The target was an SMI1/KNR4 family protein from Bacillales.

Target sequence: MSWSNYERALILLEQNKEECDFVGERSELLIDKAEKELGIKFSKMYRHFLNSFGAGNFGSQEIYGVLQDDFENSSVPDAIWYTLTERKETGLPDKFLII

Starting minibinder: MKITTKNGITVIFDDEDAAIEATFTVESEKTRKKILTLLEQLISQFENGEDNDEDLDDISPDVAGVIAGALIALDFIKENNQ

Folding the sequences together gives this model.
Amino acid sequence: MSWSNYERALILLEQNKEECDFVGERSELLIDKAEKELGIKFSKMYRHFLNSFGAGNFGSQEIYGVLQDDFENSSVPDAIWYTLTERKETGLPDKFLII
Amino acid sequence: MKITTKNGITVIFDDEDAAIEATFTVESEKTRKKILTLLEQLISQFENGEDNDEDLDDISPDVAGVIAGALIALDFIKENNQ
């Protein structure tokens, strides 16, 4: 169920690109750096999303991802930057990933 | 696992060793009801181990985005619990 529905959802988003805004593909190396920065292991599905789309808007919905390797000087919709910021400003526990 | 709602819908998937937060944009009360119903369905299917295909042919990009975000979050919890 989960992979099948996820893949169908992505196909529908790709078919409606005019209503989406993606930053583009991210390398495995960049994704590895993101994991190391947070101390969190990403799931296969999230890695697929990052590798394929990076981050972006799907209609009115935004899924945070990885923009660049300078995580401290990044911005919305960078999940690494946002999660680190929430750790510092709100005391968000280290196990949390915000997307 | 808990769902916190305010101006949008924030879903917190919190388990022993892993947690992930996803926020979904809500444009209207009608949209809020649709998103909550969909999230409840996806969470129920995940908890029951069901692998049902849904008909997504008439799904808007907005709904597809909710599906993708929710499934990414659920997969994250599943993999970090096993």

All structures and changes in binding were computed predictions, not measurements.

## A19Q + F24S

Binder strand residue Ala19 paired its backbone with target Lys95 and Leu97 and rested against Lys95 and Phe96; binder Phe24 grazed target Gln61. The variant scored far below the starting design, which remained the working design. No reliable pose emerged, so contacts could not show which substitution was responsible.

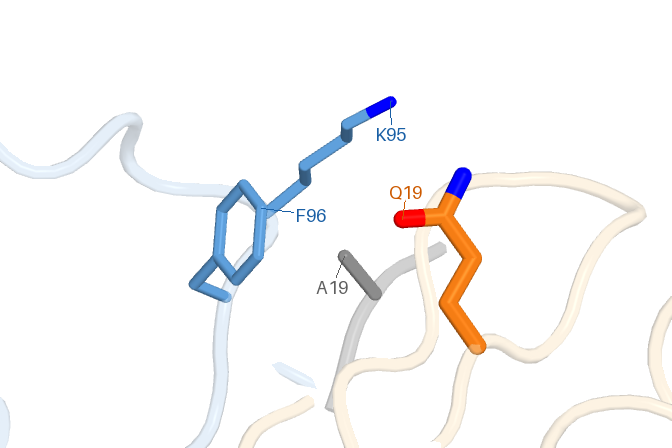
A19Q laid onto the earlier pose, with the old side chain gray, the new one orange, and target Lys95 and Phe96 blue. Throughout, dashed lines are the polar contacts of just the one model drawn; the description keeps to bonds found in a majority of the models.

## A19L

Ala19, beside target Lys95 and Phe96, was next replaced alone. The predicted effect was negative, and alanine stayed. Leucine touched both residues but lost the backbone bond to Lys95, while binder Ile12, Asp14 and Asp15 lost their contacts there. Its bulk probably pried the paired strands apart.

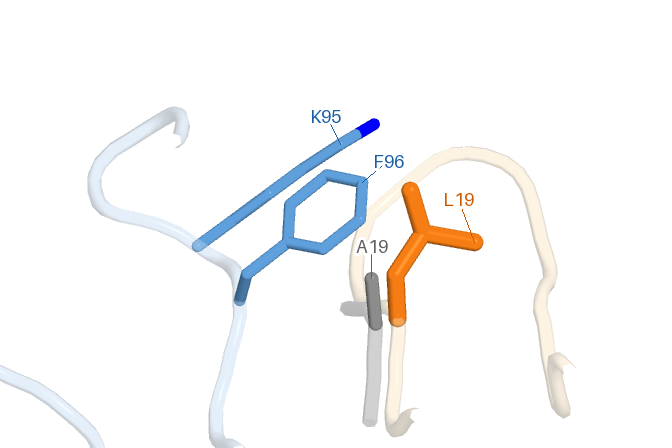
A19L beside target Lys95 and Phe96.

## A64S

Ala64, in the binder's second helix, sat against target Ala9 and Leu13. This variant scored below the working design and was dropped. Serine only brushed target Leu12 and Phe58, suggesting that a hydroxyl suited this nonpolar patch poorly.

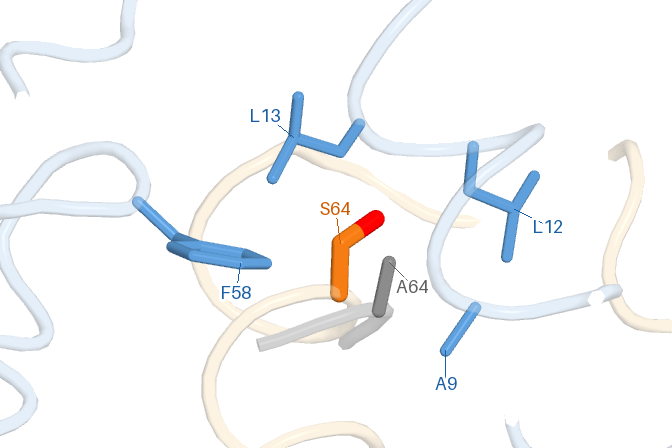
A64S among target Ala9, Leu12, Leu13 and Phe58.

## D51S

Binder loop residue Asp51 skimmed target Met1 and Ser2. The predicted effect was neutral, so aspartate remained. Serine just reached target Asn5, which lost a hydrogen bond from binder Asn52's backbone, apparently at little cost.

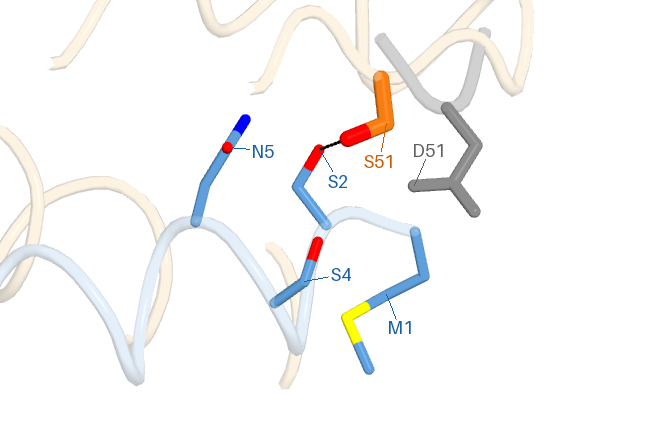
D51S near target Met1, Ser2, Ser4 and Asn5.

## E79I

Glu79, late in the binder's second helix, lay against target Ser43 and Lys44 and hydrogen-bonded to the latter's backbone. The variant scored level with the working design and was set aside. Isoleucine kept only the Ser43 contact; new packing by binder Leu71 and Asp75 may have compensated.

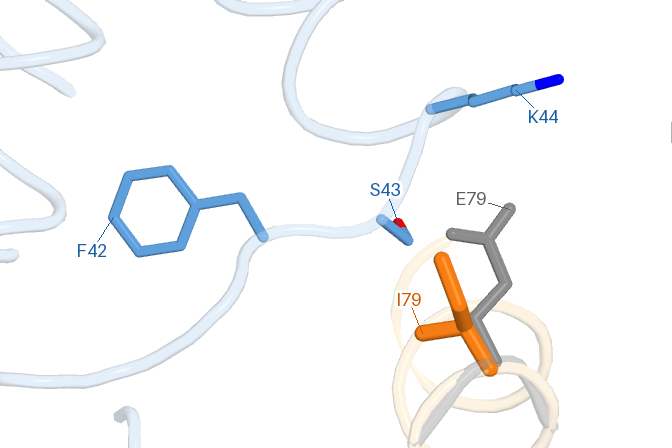
E79I with target Phe42, Ser43 and Lys44.

## G69A

Gly69, midway along that helix, made glancing contact with target Ile63 and Ile99. The predicted effect was positive, and G69A entered the working design. The new methyl group met Ile63, although binder Asp14 lost its salt bridge to target Lys95. Alanine probably filled a small gap and steadied the helix.

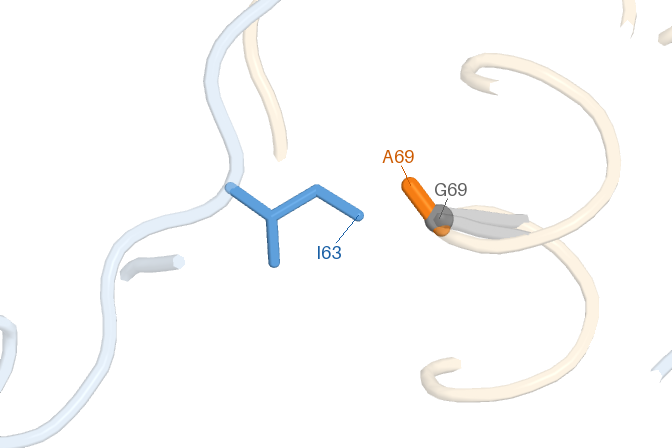
G69A beside target Ile63.

## G8K + G65A

Binder strand residue Gly8 had no lasting target contact, while helical Gly65 lightly touched target Leu13, Phe58 and Ile63. The pair scored above the working design, and both were kept. Lys8 stayed free of the target, Ala65 leaned on target Gln61, and binder Asp14 regained its salt bridge. Replacing another helical glycine plausibly helped, but neither substitution was tested alone.

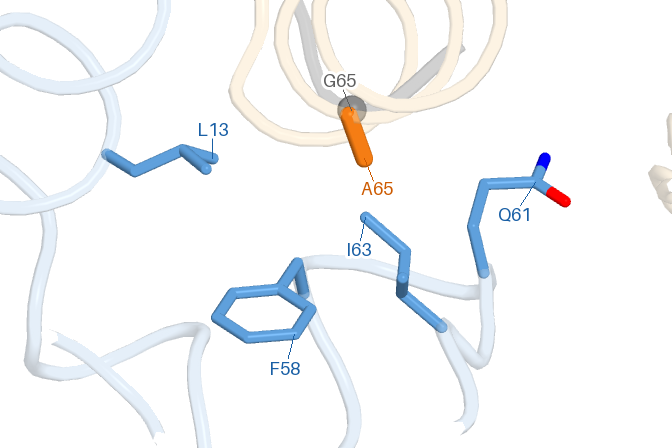
G65A among target Leu13, Phe58, Gln61 and Ile63.

## D15S + L56I

In the binder's loops, Asp15 bonded through its backbone to target Lys95, and Leu56 touched target Asn5 and Arg8. With a neutral predicted effect, neither substitution was retained. Ser15 preserved the bond, which needs no particular side chain, and Ile56 still met Arg8.

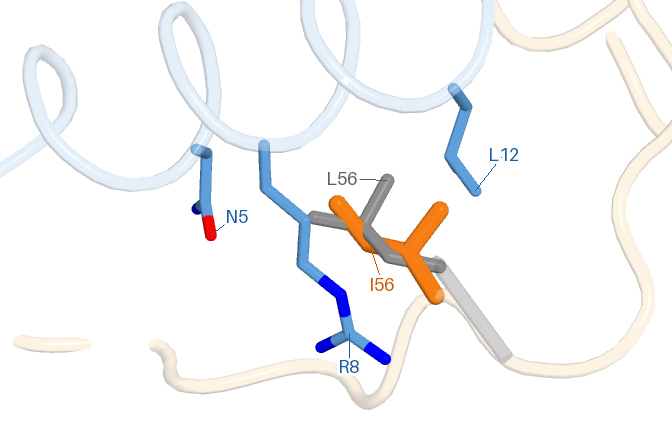
L56I near target Asn5, Arg8 and Leu12.

## D62H

Binder loop residue Asp62 rested on target Ser60, hydrogen-bonding to its side chain and backbone. The variant scored about even, leaving the working design unchanged. Histidine lay against target Gln61 instead, and new hydrogen bonds from binder Thr23, Glu27 and Asn52 perhaps offset those lost.

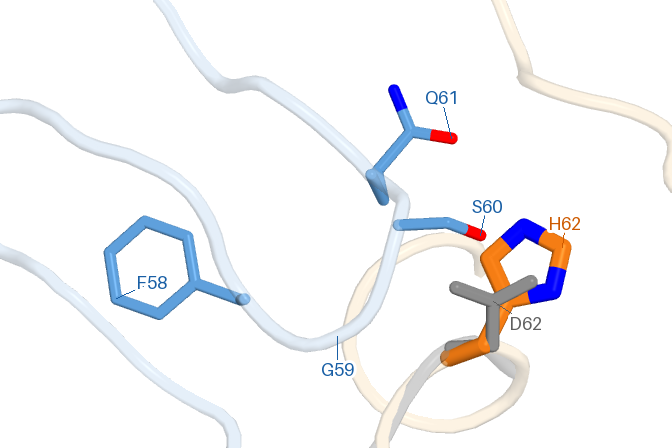
D62H with target Phe58, Gly59, Ser60 and Gln61.

## E16D + F24S

Binder loop residue Glu16 grazed target Lys95, and Phe24 by now packed against target Gln61. Together the substitutions scored below the working design and were discarded. Asp16 remained marginal, while Ser24 hydrogen-bonded to Gln61. That bond may have been a poor trade for the aromatic ring's packing, though E16D could also have contributed.

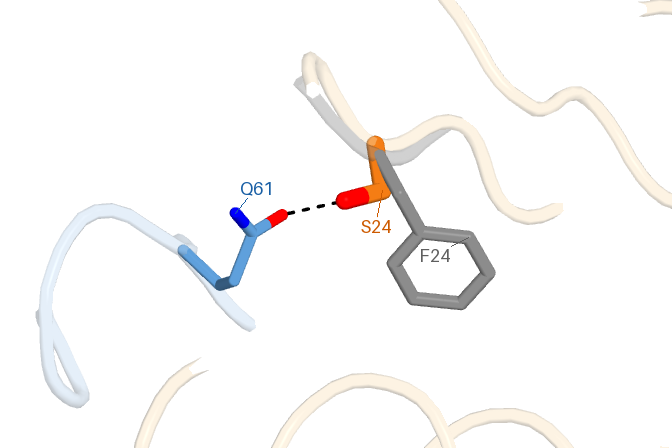
F24S beside target Gln61.

## I20G + A64P

Binder strand residue Ile20 contacted target Leu97 and Ile99, and Ala64 contacted target Ala9 and Leu13. The predicted effect was strongly negative, and both were rejected. Gly20 lost steady contact, while Pro64 kept alanine's partners and added target Leu12. Glycine may have loosened the strand, or proline distorted the helix; their effects could not be separated.

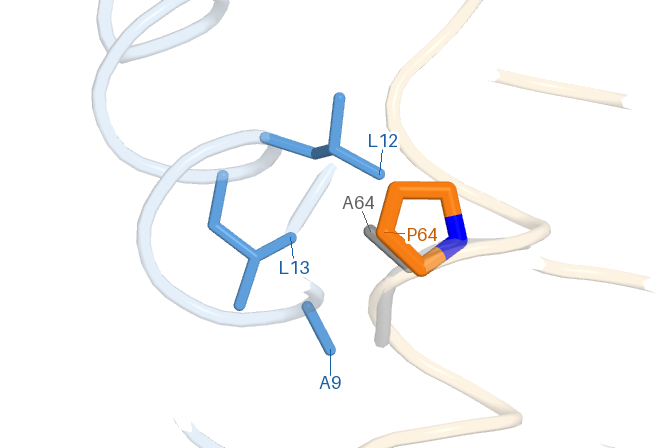
A64P with target Ala9, Leu12 and Leu13.

## D51N + E79N

Binder Asp51 now touched target Met1, while Glu79 still engaged target Ser43 and Lys44. The variant scored on a par with the working design and was not adopted. Asn51 only skimmed target Met1 and Ser2, and Asn79 kept just Ser43. Neither negative charge appeared essential.

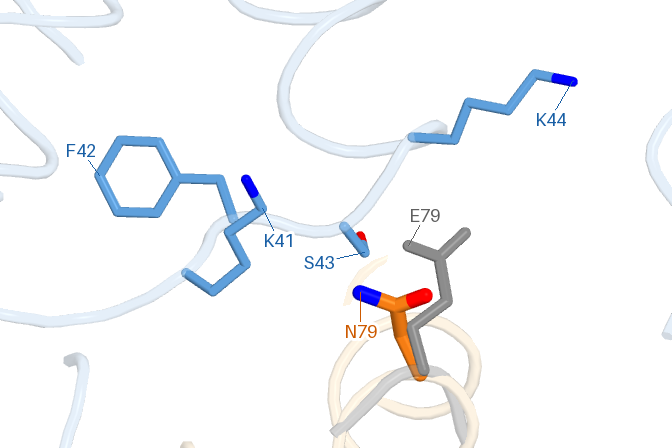
E79N near target Lys41, Phe42, Ser43 and Lys44.

## A68V + A70I

In the binder's second helix, Ala68 scarcely reached target Tyr6, Ala9 and Leu10, and Ala70 had no stable target contact. This variant scored above the working design and replaced it. Val68 nestled against all three residues plus target Phe49 and Ile63, while Ile70 remained outside the interface. Filling this hydrophobic pocket was the likelier cause, although A68V was not isolated.

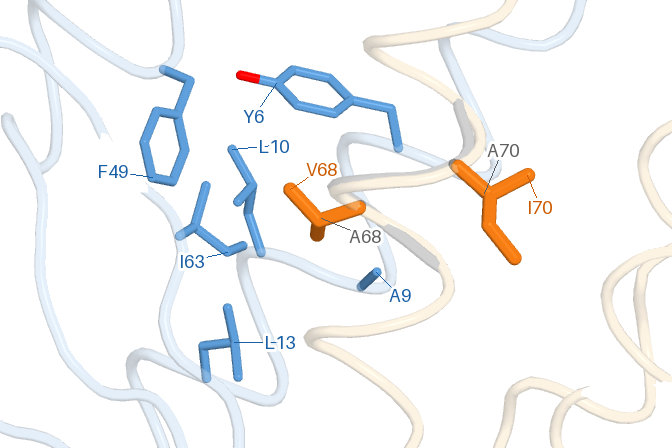
A68V + A70I with target Tyr6, Ala9, Leu10, Leu13, Phe49 and Ile63.

## L71K

Leu71, on the same binder helix, lay against target Asn5 and Tyr6. Lysine had a positive predicted effect and was carried forward. It ran along target Met1, Tyr6 and Met45 and hydrogen-bonded to the backbone of target Ser2. The site seemingly suited a long nonpolar stem with a polar tip.

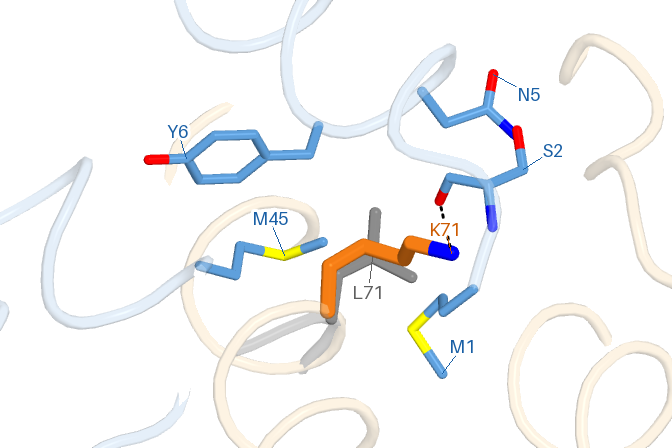
L71K among target Met1, Ser2, Asn5, Tyr6 and Met45.

## E21R

Binder strand residue Glu21 paired its backbone with target Leu97 and Ile99 and touched target Ile98. Reversing the charge had a neutral predicted effect, and glutamate stayed. Arginine made the same contacts, presumably because none depended on charge.

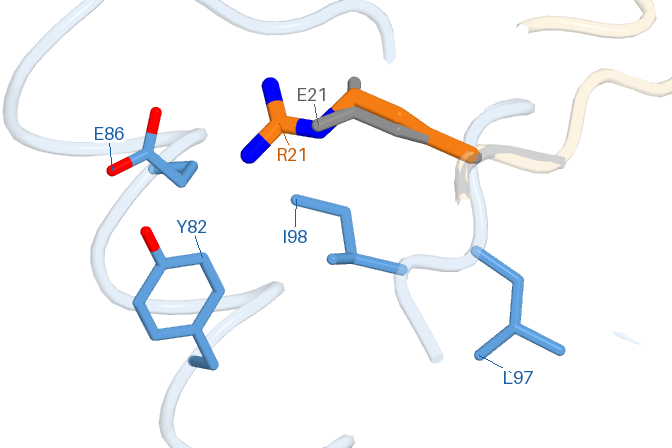
E21R near target Tyr82, Glu86, Leu97 and Ile98.

## T25Q + V68L

Binder strand residue Thr25 bonded through its backbone to target Gln61, and Val68 occupied the hydrophobic pocket. The pair scored level with the working design and was not kept. Gln25 preserved the bond, while Leu68 exchanged target Phe49 for Leu13. The pocket appeared to accept either branched side chain.

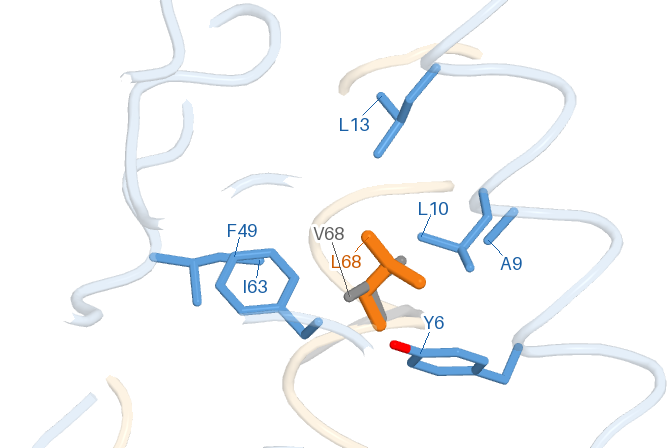
V68L among target Tyr6, Ala9, Leu10, Leu13, Phe49 and Ile63.

## I67M

Binder helix residue Ile67 rested on target Asn5 and Ala9. The predicted effect was negligible, so isoleucine remained. Methionine met the same partners, suggesting that either nonpolar shape sufficed.

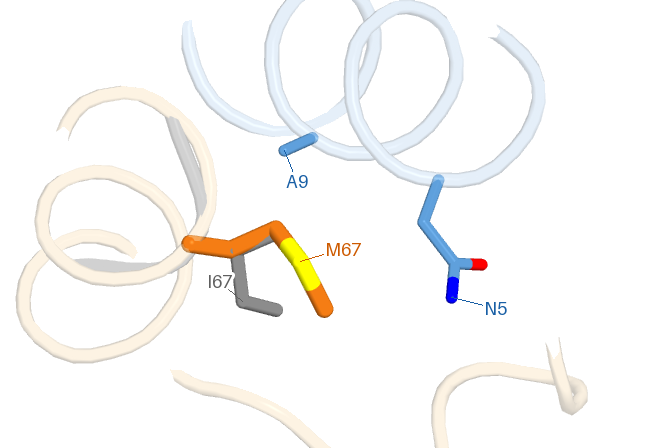
I67M beside target Asn5 and Ala9.

## D55L + I72V

Binder loop residue Asp55 formed a salt bridge with target Arg8, and helical Ile72 contacted target Tyr6, Met45, Tyr46, Phe49 and Ile99. The variant scored about the same as the working design, which stood. Leu55 gave up the bridge and grazed target Asn5; Val72 lost only Phe49. A new hydrogen bond from binder Asp53 to target Ser4 may have cushioned these losses.

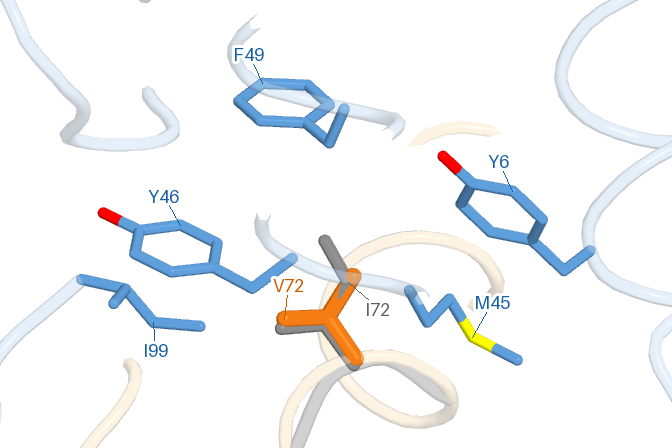
I72V among target Tyr6, Met45, Tyr46, Phe49 and Ile99.

## The final design and the target's preferences

The best design carried G8K + G65A + A68V + G69A + A70I + L71K. It scored far above the start, with a confidently predicted interface.

Final sequence: MKITTKNKITVIFDDEDAAIEATFTVESEKTRKKILTLLEQLISQFENGEDNDEDLDDISPDVAAVIVAIKIALDFIKENNQ

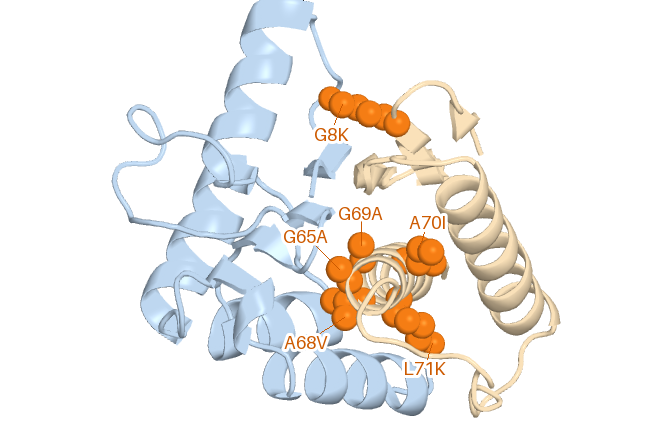
The final complex, with the target pale blue, the binder pale orange and side chains that differ from the start as orange spheres.

The predictions favored a binder built around a strand and a helix. The strand paired with target Lys95, Leu97 and Ile99, using small Ala19 and hydrophobic Ile20, while binder position 21 accepted either charge.

On the helix, the favored pattern was alanine at 64, 65 and 69, with branched hydrophobic residues at 68 and 72 against the target surface around Tyr6. Lysine was preferred at binder position 71, where it reached the target's N-terminal backbone. Binder Asp75 hydrogen-bonded to target Ser43 and Met45, and binder Phe76 covered target Ile40 and Leu97, though neither was varied. Binder positions 51, 55, 56, 62, 67 and 79 tolerated the substitutions tried.

The predictions argued against bulk at binder position 19 and serine at 64. Less certainly, because they came in paired substitutions, they also disfavored glycine at 20, proline at 64 and losing the aromatic ring at 24.